# A nanobody against acyl carrier protein

The target is acyl carrier protein from Gammaproteobacteria.

Target sequence: MIKANDLWSLMAQADIDVEASEANTEKTFSELGLDSLDVFNFFVEVDTEYGVVVADDEFEALNTLEKVAQRINQSSAA

Starting nanobody, numbered sequentially: EVQLVESGGGLVQAGGSLRLSCVASGITISDRPLAWYRQPPGNERDWVATIGRYRSNYADSVKGRFTVSRDNAKNTLYLQMNSLEPEDTATYYCWDHRNQIWGQGTLVTVSS

Predicted complex (target, then binder):
Amino acid sequence: MIKANDLWSLMAQADIDVEASEANTEKTFSELGLDSLDVFNFFVEVDTEYGVVVADDEFEALNTLEKVAQRINQSSAA
Amino acid sequence: EVQLVESGGGLVQAGGSLRLSCVASGITISDRPLAWYRQPPGNERDWVATIGRYRSNYADSVKGRFTVSRDNAKNTLYLQMNSLEPEDTATYYCWDHRNQIWGQGTLVTVSS
């Protein structure tokens, strides 16, 4: 299983400049200052690393690192 | 072929310091984020630090004690570990997300 903290490396891979912290894993991407291109690029890296494809209409529902980690783990368990 | 080779581990007393190295070949480390992970005995690998284009990020448990850096001329990633605690005992790995490649790891043992 992966933890939300594992996803900070993907933020870096997508050239997203956000400070990692436990508290920030629970903030929305908008609260963290990501624009729509940042969010898109982040989900490209999620697909590259974990093989999980997130459609544009899912971005609002998967709007924190905690939620994305849960989605990735649900896909692995399947 | 991409390779990552860690070194610098060893036995150290609590409160001590170590610097780990990760020498890369087959990639240019300045082009991409790289990460340090650690695997405590009998546990899963945990993220420790990432050096990115704009900033370095750290797990809460190591903030203020560990510093990640790189020397582009030597194609080498470093992890400076200060104020070591027994809980830092683990095998430390560097990780390249782009190529999905781990190094072989270097063991750090912190004794009380």

Every structure and binding outcome here came from prediction, and none from measurement.

## CDR3 and the target helices

With H to L at position 97, the binder was predicted to grip the target about the same. H97, in CDR3, had rested against target L10, Q13, T48 and E49 and hydrogen-bonded to E45 and E49. In a shifted pose, leucine lay against target D6 and bonded through its backbone to target Y50. Binder P33 traded target A12 for L10 and E49, while binder D46 lost its salt bridge to target K3. Gains and losses apparently cancelled, and the starting design remained the running best.

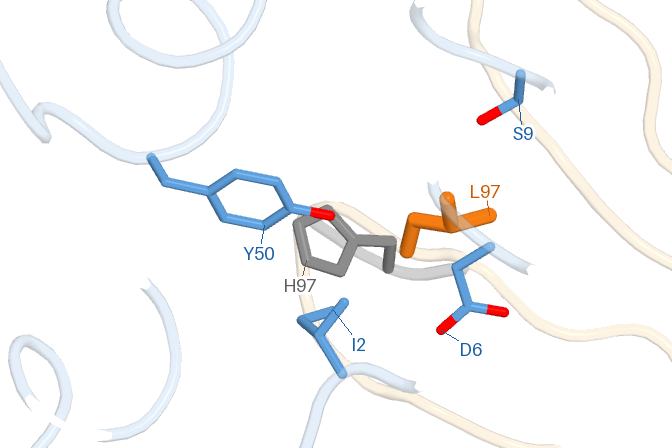
H to L at position 97 near target D6, S9 and Y50, with the old binder laid onto the new pose (old side chain gray, new orange, target residues blue). Here and below, any dashes link polar atoms that lie close in one sampled model; only those that persist from model to model count as bonds in the text.

## CDR2 along the target's loop and helix

The next variant combined R to N at position 55 with Y to L at position 58, and the predicted call was far worse. In CDR2, R55 had formed a salt bridge with target D17 and lain along V18 and E19, whereas Y58 only grazed A20. No reliable pose emerged. Losing the charge pair was a plausible cause, though the mutations were not separated.

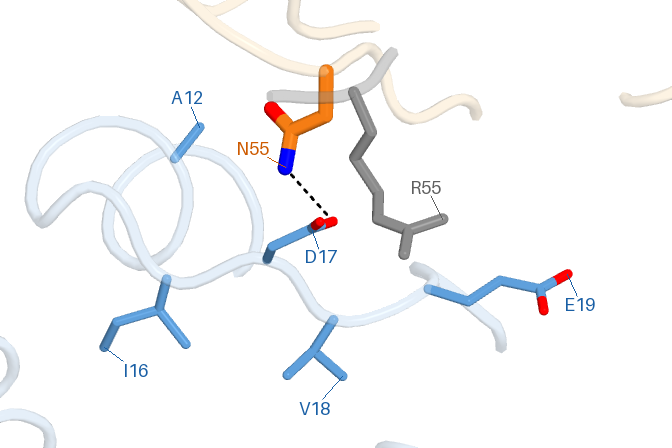
R to N at position 55, beside target D17, V18 and E19.

Together, G to L at position 52 and W to Y at position 95 probably impaired binding severely. G52 in CDR2 had only brushed target A12, as W95 in CDR3 had E49, yet the variant could not be placed with confidence. Leucine may have crowded a spot where glycine needed no room, but either mutation could have been responsible.

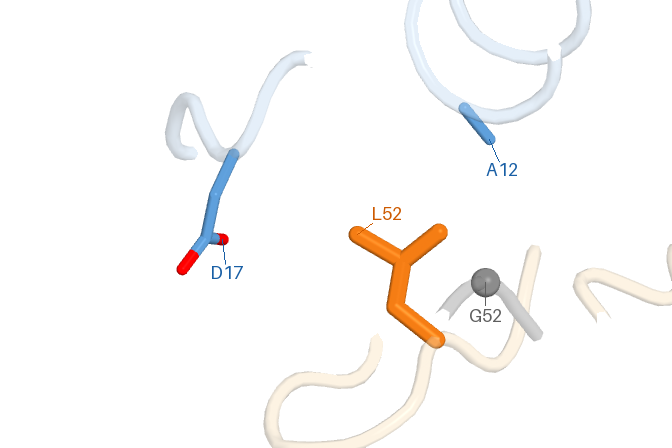
G to L at position 52, near target A12 and D17.

T to H at position 50 likely made a far poorer binder than the running best. T50, in CDR2, had sat against S9 on the target helix and hydrogen-bonded to it. Histidine gave no dependable pose, suggesting that its ring was too large for the space.

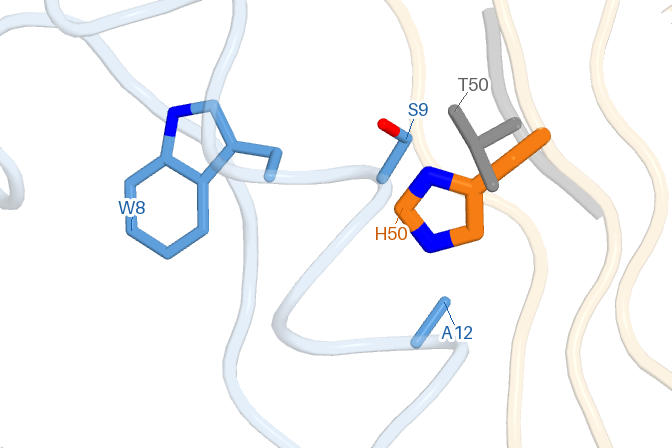
T to H at position 50, facing target W8, S9 and A12.

My guess, from the prediction, was that N to H at position 57 with H to L at position 97 greatly weakened binding. N57, in CDR2, had hydrogen-bonded to the backbone of target V18 and A20, and H97 to E45 and E49. The complex became uncertain. Since L97 alone had been tolerated, suspicion fell on replacing the asparagine amide, which is well suited to pairing with exposed backbone.

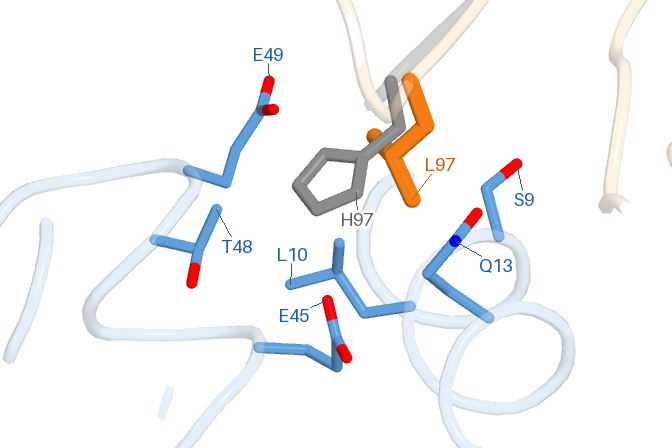
H to L at position 97 near target L10, Q13 and E49, with the variant laid onto the earlier design's pose.

## Around the target's acidic residues

With Y to R at position 54 and Q to K at position 100, the binder was predicted to grip the target better. Y54, in CDR2, had simply leaned on target D15 and D17. Arginine stayed against D17 and added a salt bridge and a hydrogen bond to the backbone of D15, while binder R53 lost its own bridge to that residue. In CDR3, Q100 had hydrogen-bonded to target E49, whereas lysine lay against it and bonded to the backbone of T48.

Positive charge plausibly suited both acidic patches, although neither mutation could be credited alone. Both were carried forward in the new running best.

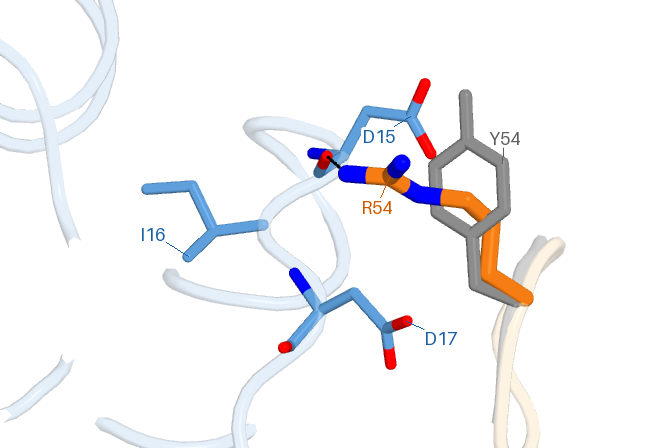
Y to R at position 54, beside target D15, I16 and D17.

For N to Q at position 57 with H to I at position 97, the computed call was far worse. N57 had held the backbone of target V18 and A20, and H97 had touched L10, Q13 and E49. No trustworthy pose remained. Glutamine kept the amide but set it one carbon farther out, perhaps spoiling the geometry, though isoleucine may also have contributed.

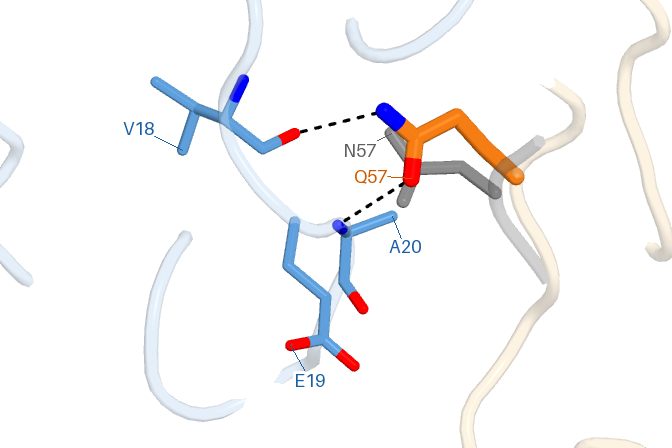
N to Q at position 57, along target V18, E19 and A20.

W to E at position 95 probably impaired binding. Tryptophan had made only glancing contact with target E49, and glutamate made no lasting contact. Binder Y37 also lost a hydrogen bond to target D6. Repulsion from E49, or loss of the ring's support for neighbouring binder residues, could have explained the decline.

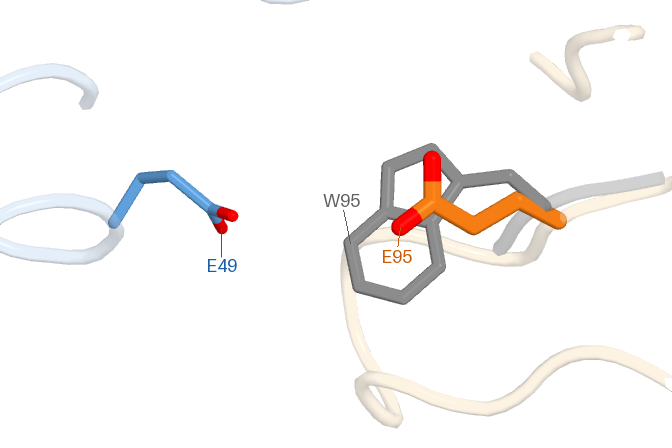
W to E at position 95, near target E49.

A to G at position 35 with R to S at position 53 likely gave a poorer binder than the running best. A35, in CDR1, had skimmed target S9, and glycine lost that touch. R53 by now hardly reached target D15, while serine hydrogen-bonded to it. Binder Y37 switched its hydrogen bond from target D6 to S9, and binder T50 no longer packed against S9. The new bonds apparently did not offset the disturbed helix contacts or the lost positive charge.

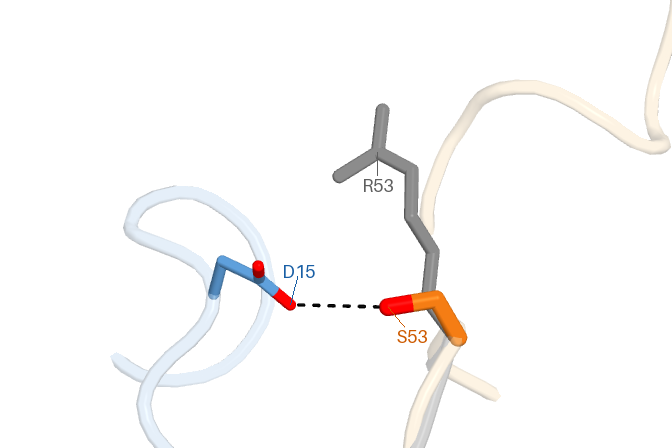
R to S at position 53, beside target D15.

## The S9 face and the loop from D17 to A20

My guess was that T to Y at position 50 with W to R at position 95 sharply weakened predicted binding. The small T50 had fitted against target S9, and W95 had been marginal to E49. No convincing complex formed. Tyrosine, like histidine, may have been too bulky at position 50, although R95 was not tested separately.

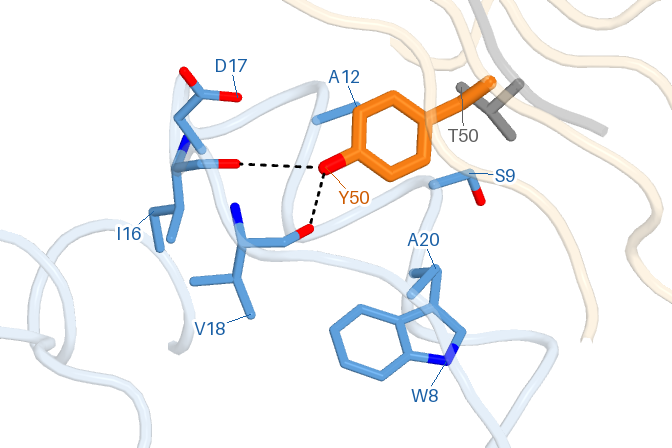
T to Y at position 50, near target W8, S9 and A12.

With R to K at position 55, the binder was predicted to grip the target far worse. Lysine preserved the charge that had paired with target D17, yet gave no reliable pose. Charge alone therefore seemed insufficient. Arginine's longer reach and flat guanidinium group may have let it engage D17 while lying along V18 and E19.

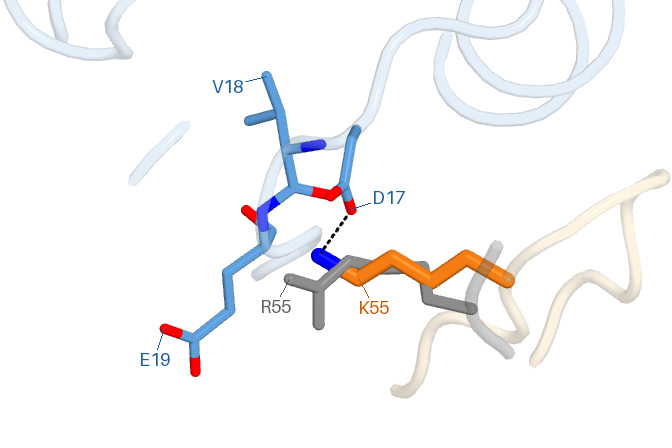
R to K at position 55, beside target D17, V18 and E19.

For N to D at position 57, the modelled call was far worse. Asparagine had bonded to the backbone of target V18 and A20, while aspartate left the pose unresolved. Despite its similar shape, aspartate cannot donate a side-chain hydrogen bond, and its charge probably suited the neighbourhood of target E19 poorly.

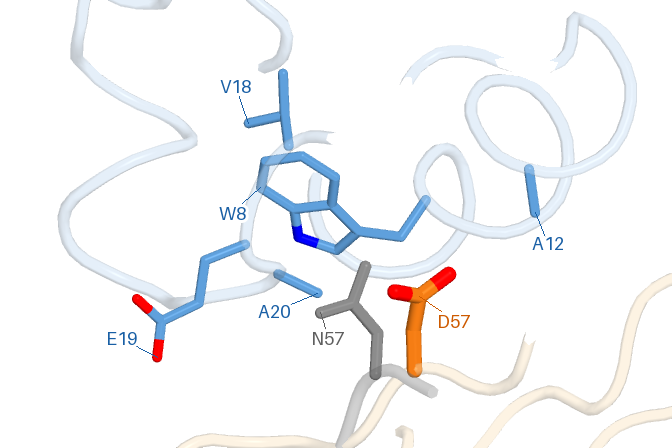
N to D at position 57, along target V18, E19 and A20.

R to H at position 55 probably impaired binding severely. The salt bridge to target D17 and contacts with V18 and E19 gave way to an uncertain pose. Histidine is short and mostly uncharged, so this result also pointed to a need for arginine's combination of shape and charge.

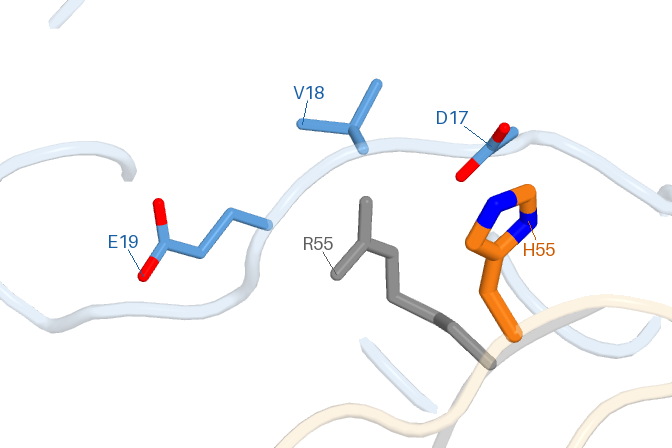
R to H at position 55, beside target D17, V18 and E19.

T to V at position 50 with R to S at position 98 was likely on par with the running best. Valine gave up threonine's hydrogen bond to target S9 but nestled against S9 and A12. In CDR3, serine hydrogen-bonded to target Q13, which R98 had scarcely touched. Valine matches threonine in size, so fit may have mattered more than the hydroxyl, unless S98 compensated. Neither mutation was kept.

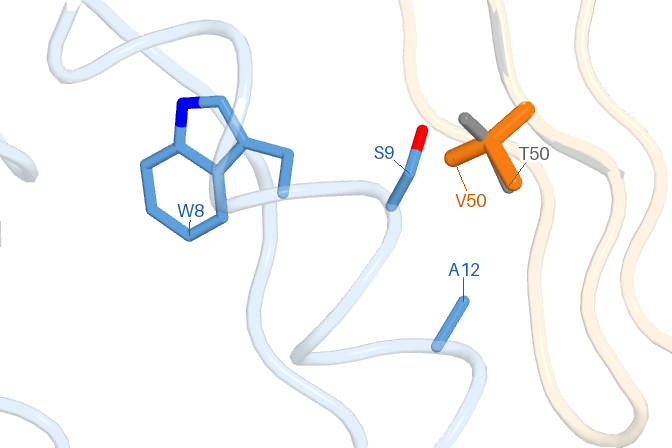
T to V at position 50, facing target W8, S9 and A12.

My guess, again from prediction, was that T to I at position 50 with Y to T at position 58 greatly weakened binding. T50 had contacted target S9, and Y58 had grazed A20. The variant had no dependable pose. Isoleucine is only one carbon larger than valine, hinting at a tight size limit, but losing Y58 could also have mattered.

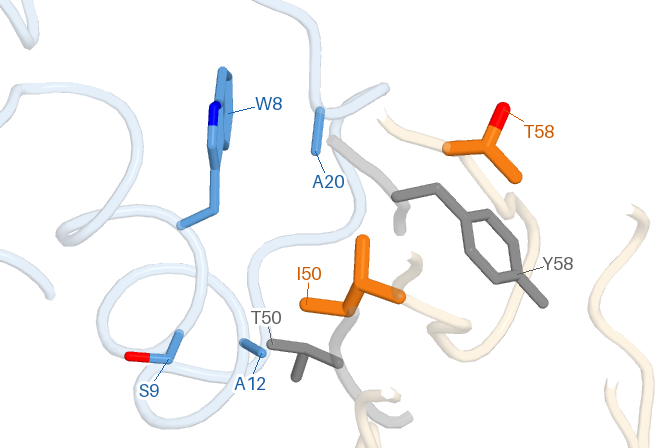
T to I at position 50 and Y to T at position 58, near target W8, S9, A12 and A20.

## The helix from S9 to Q13

With P to D at position 33 and R to Y at position 98, the binder was predicted to grip the target worse. In CDR1, aspartate kept proline's contacts with target A12 and Q13 and added a bond to the Q13 backbone. Tyrosine lost arginine's faint touch on Q13. Binder R53 regained its bridge to target D15, but binder H97 left L10 and traded its hydrogen bond from E49 to S9. That rearrangement, or a more negative binder facing an acidic target, may have outweighed the gains.

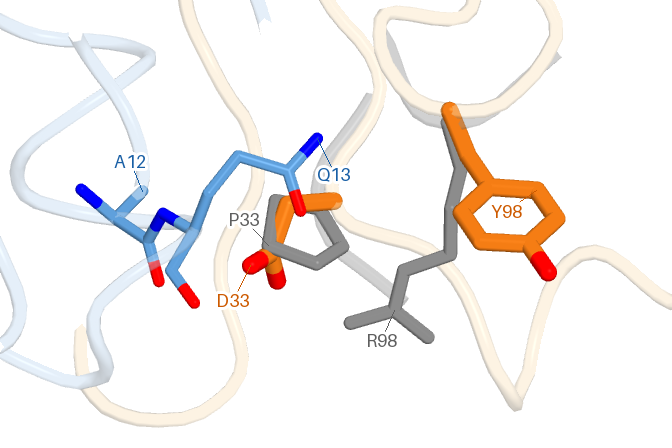
P to D at position 33 and R to Y at position 98, near target A12 and Q13.

For H to L at position 97, now alongside R54 and K100, the predicted call was better. Histidine had touched target L10, Q13 and E49 and hydrogen-bonded to E49. Leucine gave up that bond and packed against S9, L10 and E49, plausibly offering L10 a better nonpolar partner. In the starting design, this mutation had shifted the pose without benefit, so R54 and K100 may have helped hold the binder in place. This variant became the running best.

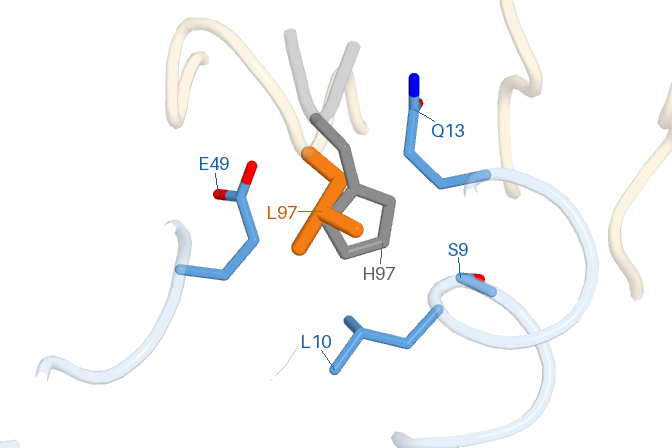
H to L at position 97, beside target S9, L10, Q13 and E49.

G to R at position 52 likely made a far poorer binder than the running best. Glycine had just skirted target A12, and arginine produced no credible pose. As with leucine earlier, the site seemed to lack room for a large side chain, even a positive one.

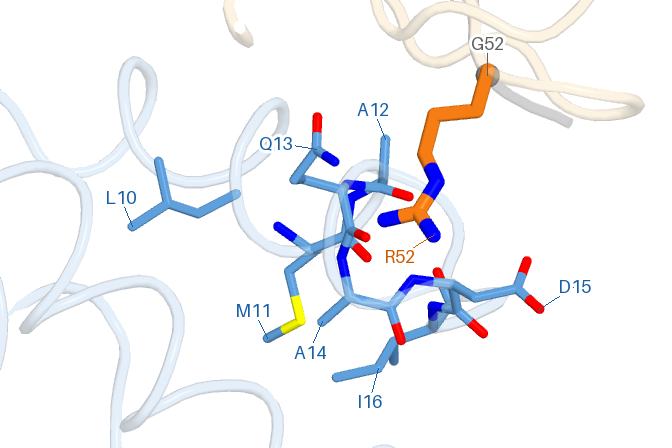
G to R at position 52 near target A12, Q13 and D15, with the variant laid onto the earlier design's pose.

## The whole interface

The best design carried Y to R at position 54, H to L at position 97 and Q to K at position 100. It was predicted to bind far better than the start, with a confidently modelled interface.

Final sequence: EVQLVESGGGLVQAGGSLRLSCVASGITISDRPLAWYRQPPGNERDWVATIGRRRSNYADSVKGRFTVSRDNAKNTLYLQMNSLEPEDTATYYCWDLRNKIWGQGTLVTVSS

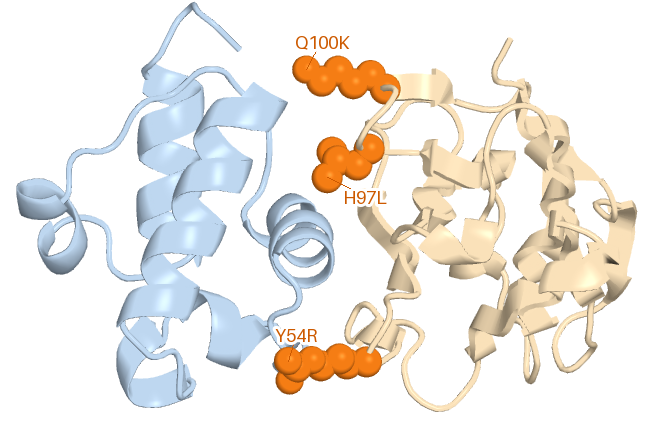
The final complex, with the target pale blue, the binder pale orange and side chains that differ from the start as orange spheres.

The predictions favored a CDR2 closely fitted to the target loop, with binder R55 pairing with target D17 and binder N57 bonding to the backbone of V18 and A20. Against the helix, they favored glycine at binder position 52 and threonine, or possibly valine, at 50. Leucine at 97 suited target L10 once binder R54 and K100 were present. In the final model, R54 lay against target D15 and D17, and K100 bonded to the backbone of E49.

The framework contributed too: binder W47 covered target N5, W8 and A20, binder Y37 bonded to D6, and binder E44 and D46 paired with K3. The predictions argued against bulk at binder positions 50 and 52, added negative charge near the target's acidic residues, and even conservative replacements of R55 or N57.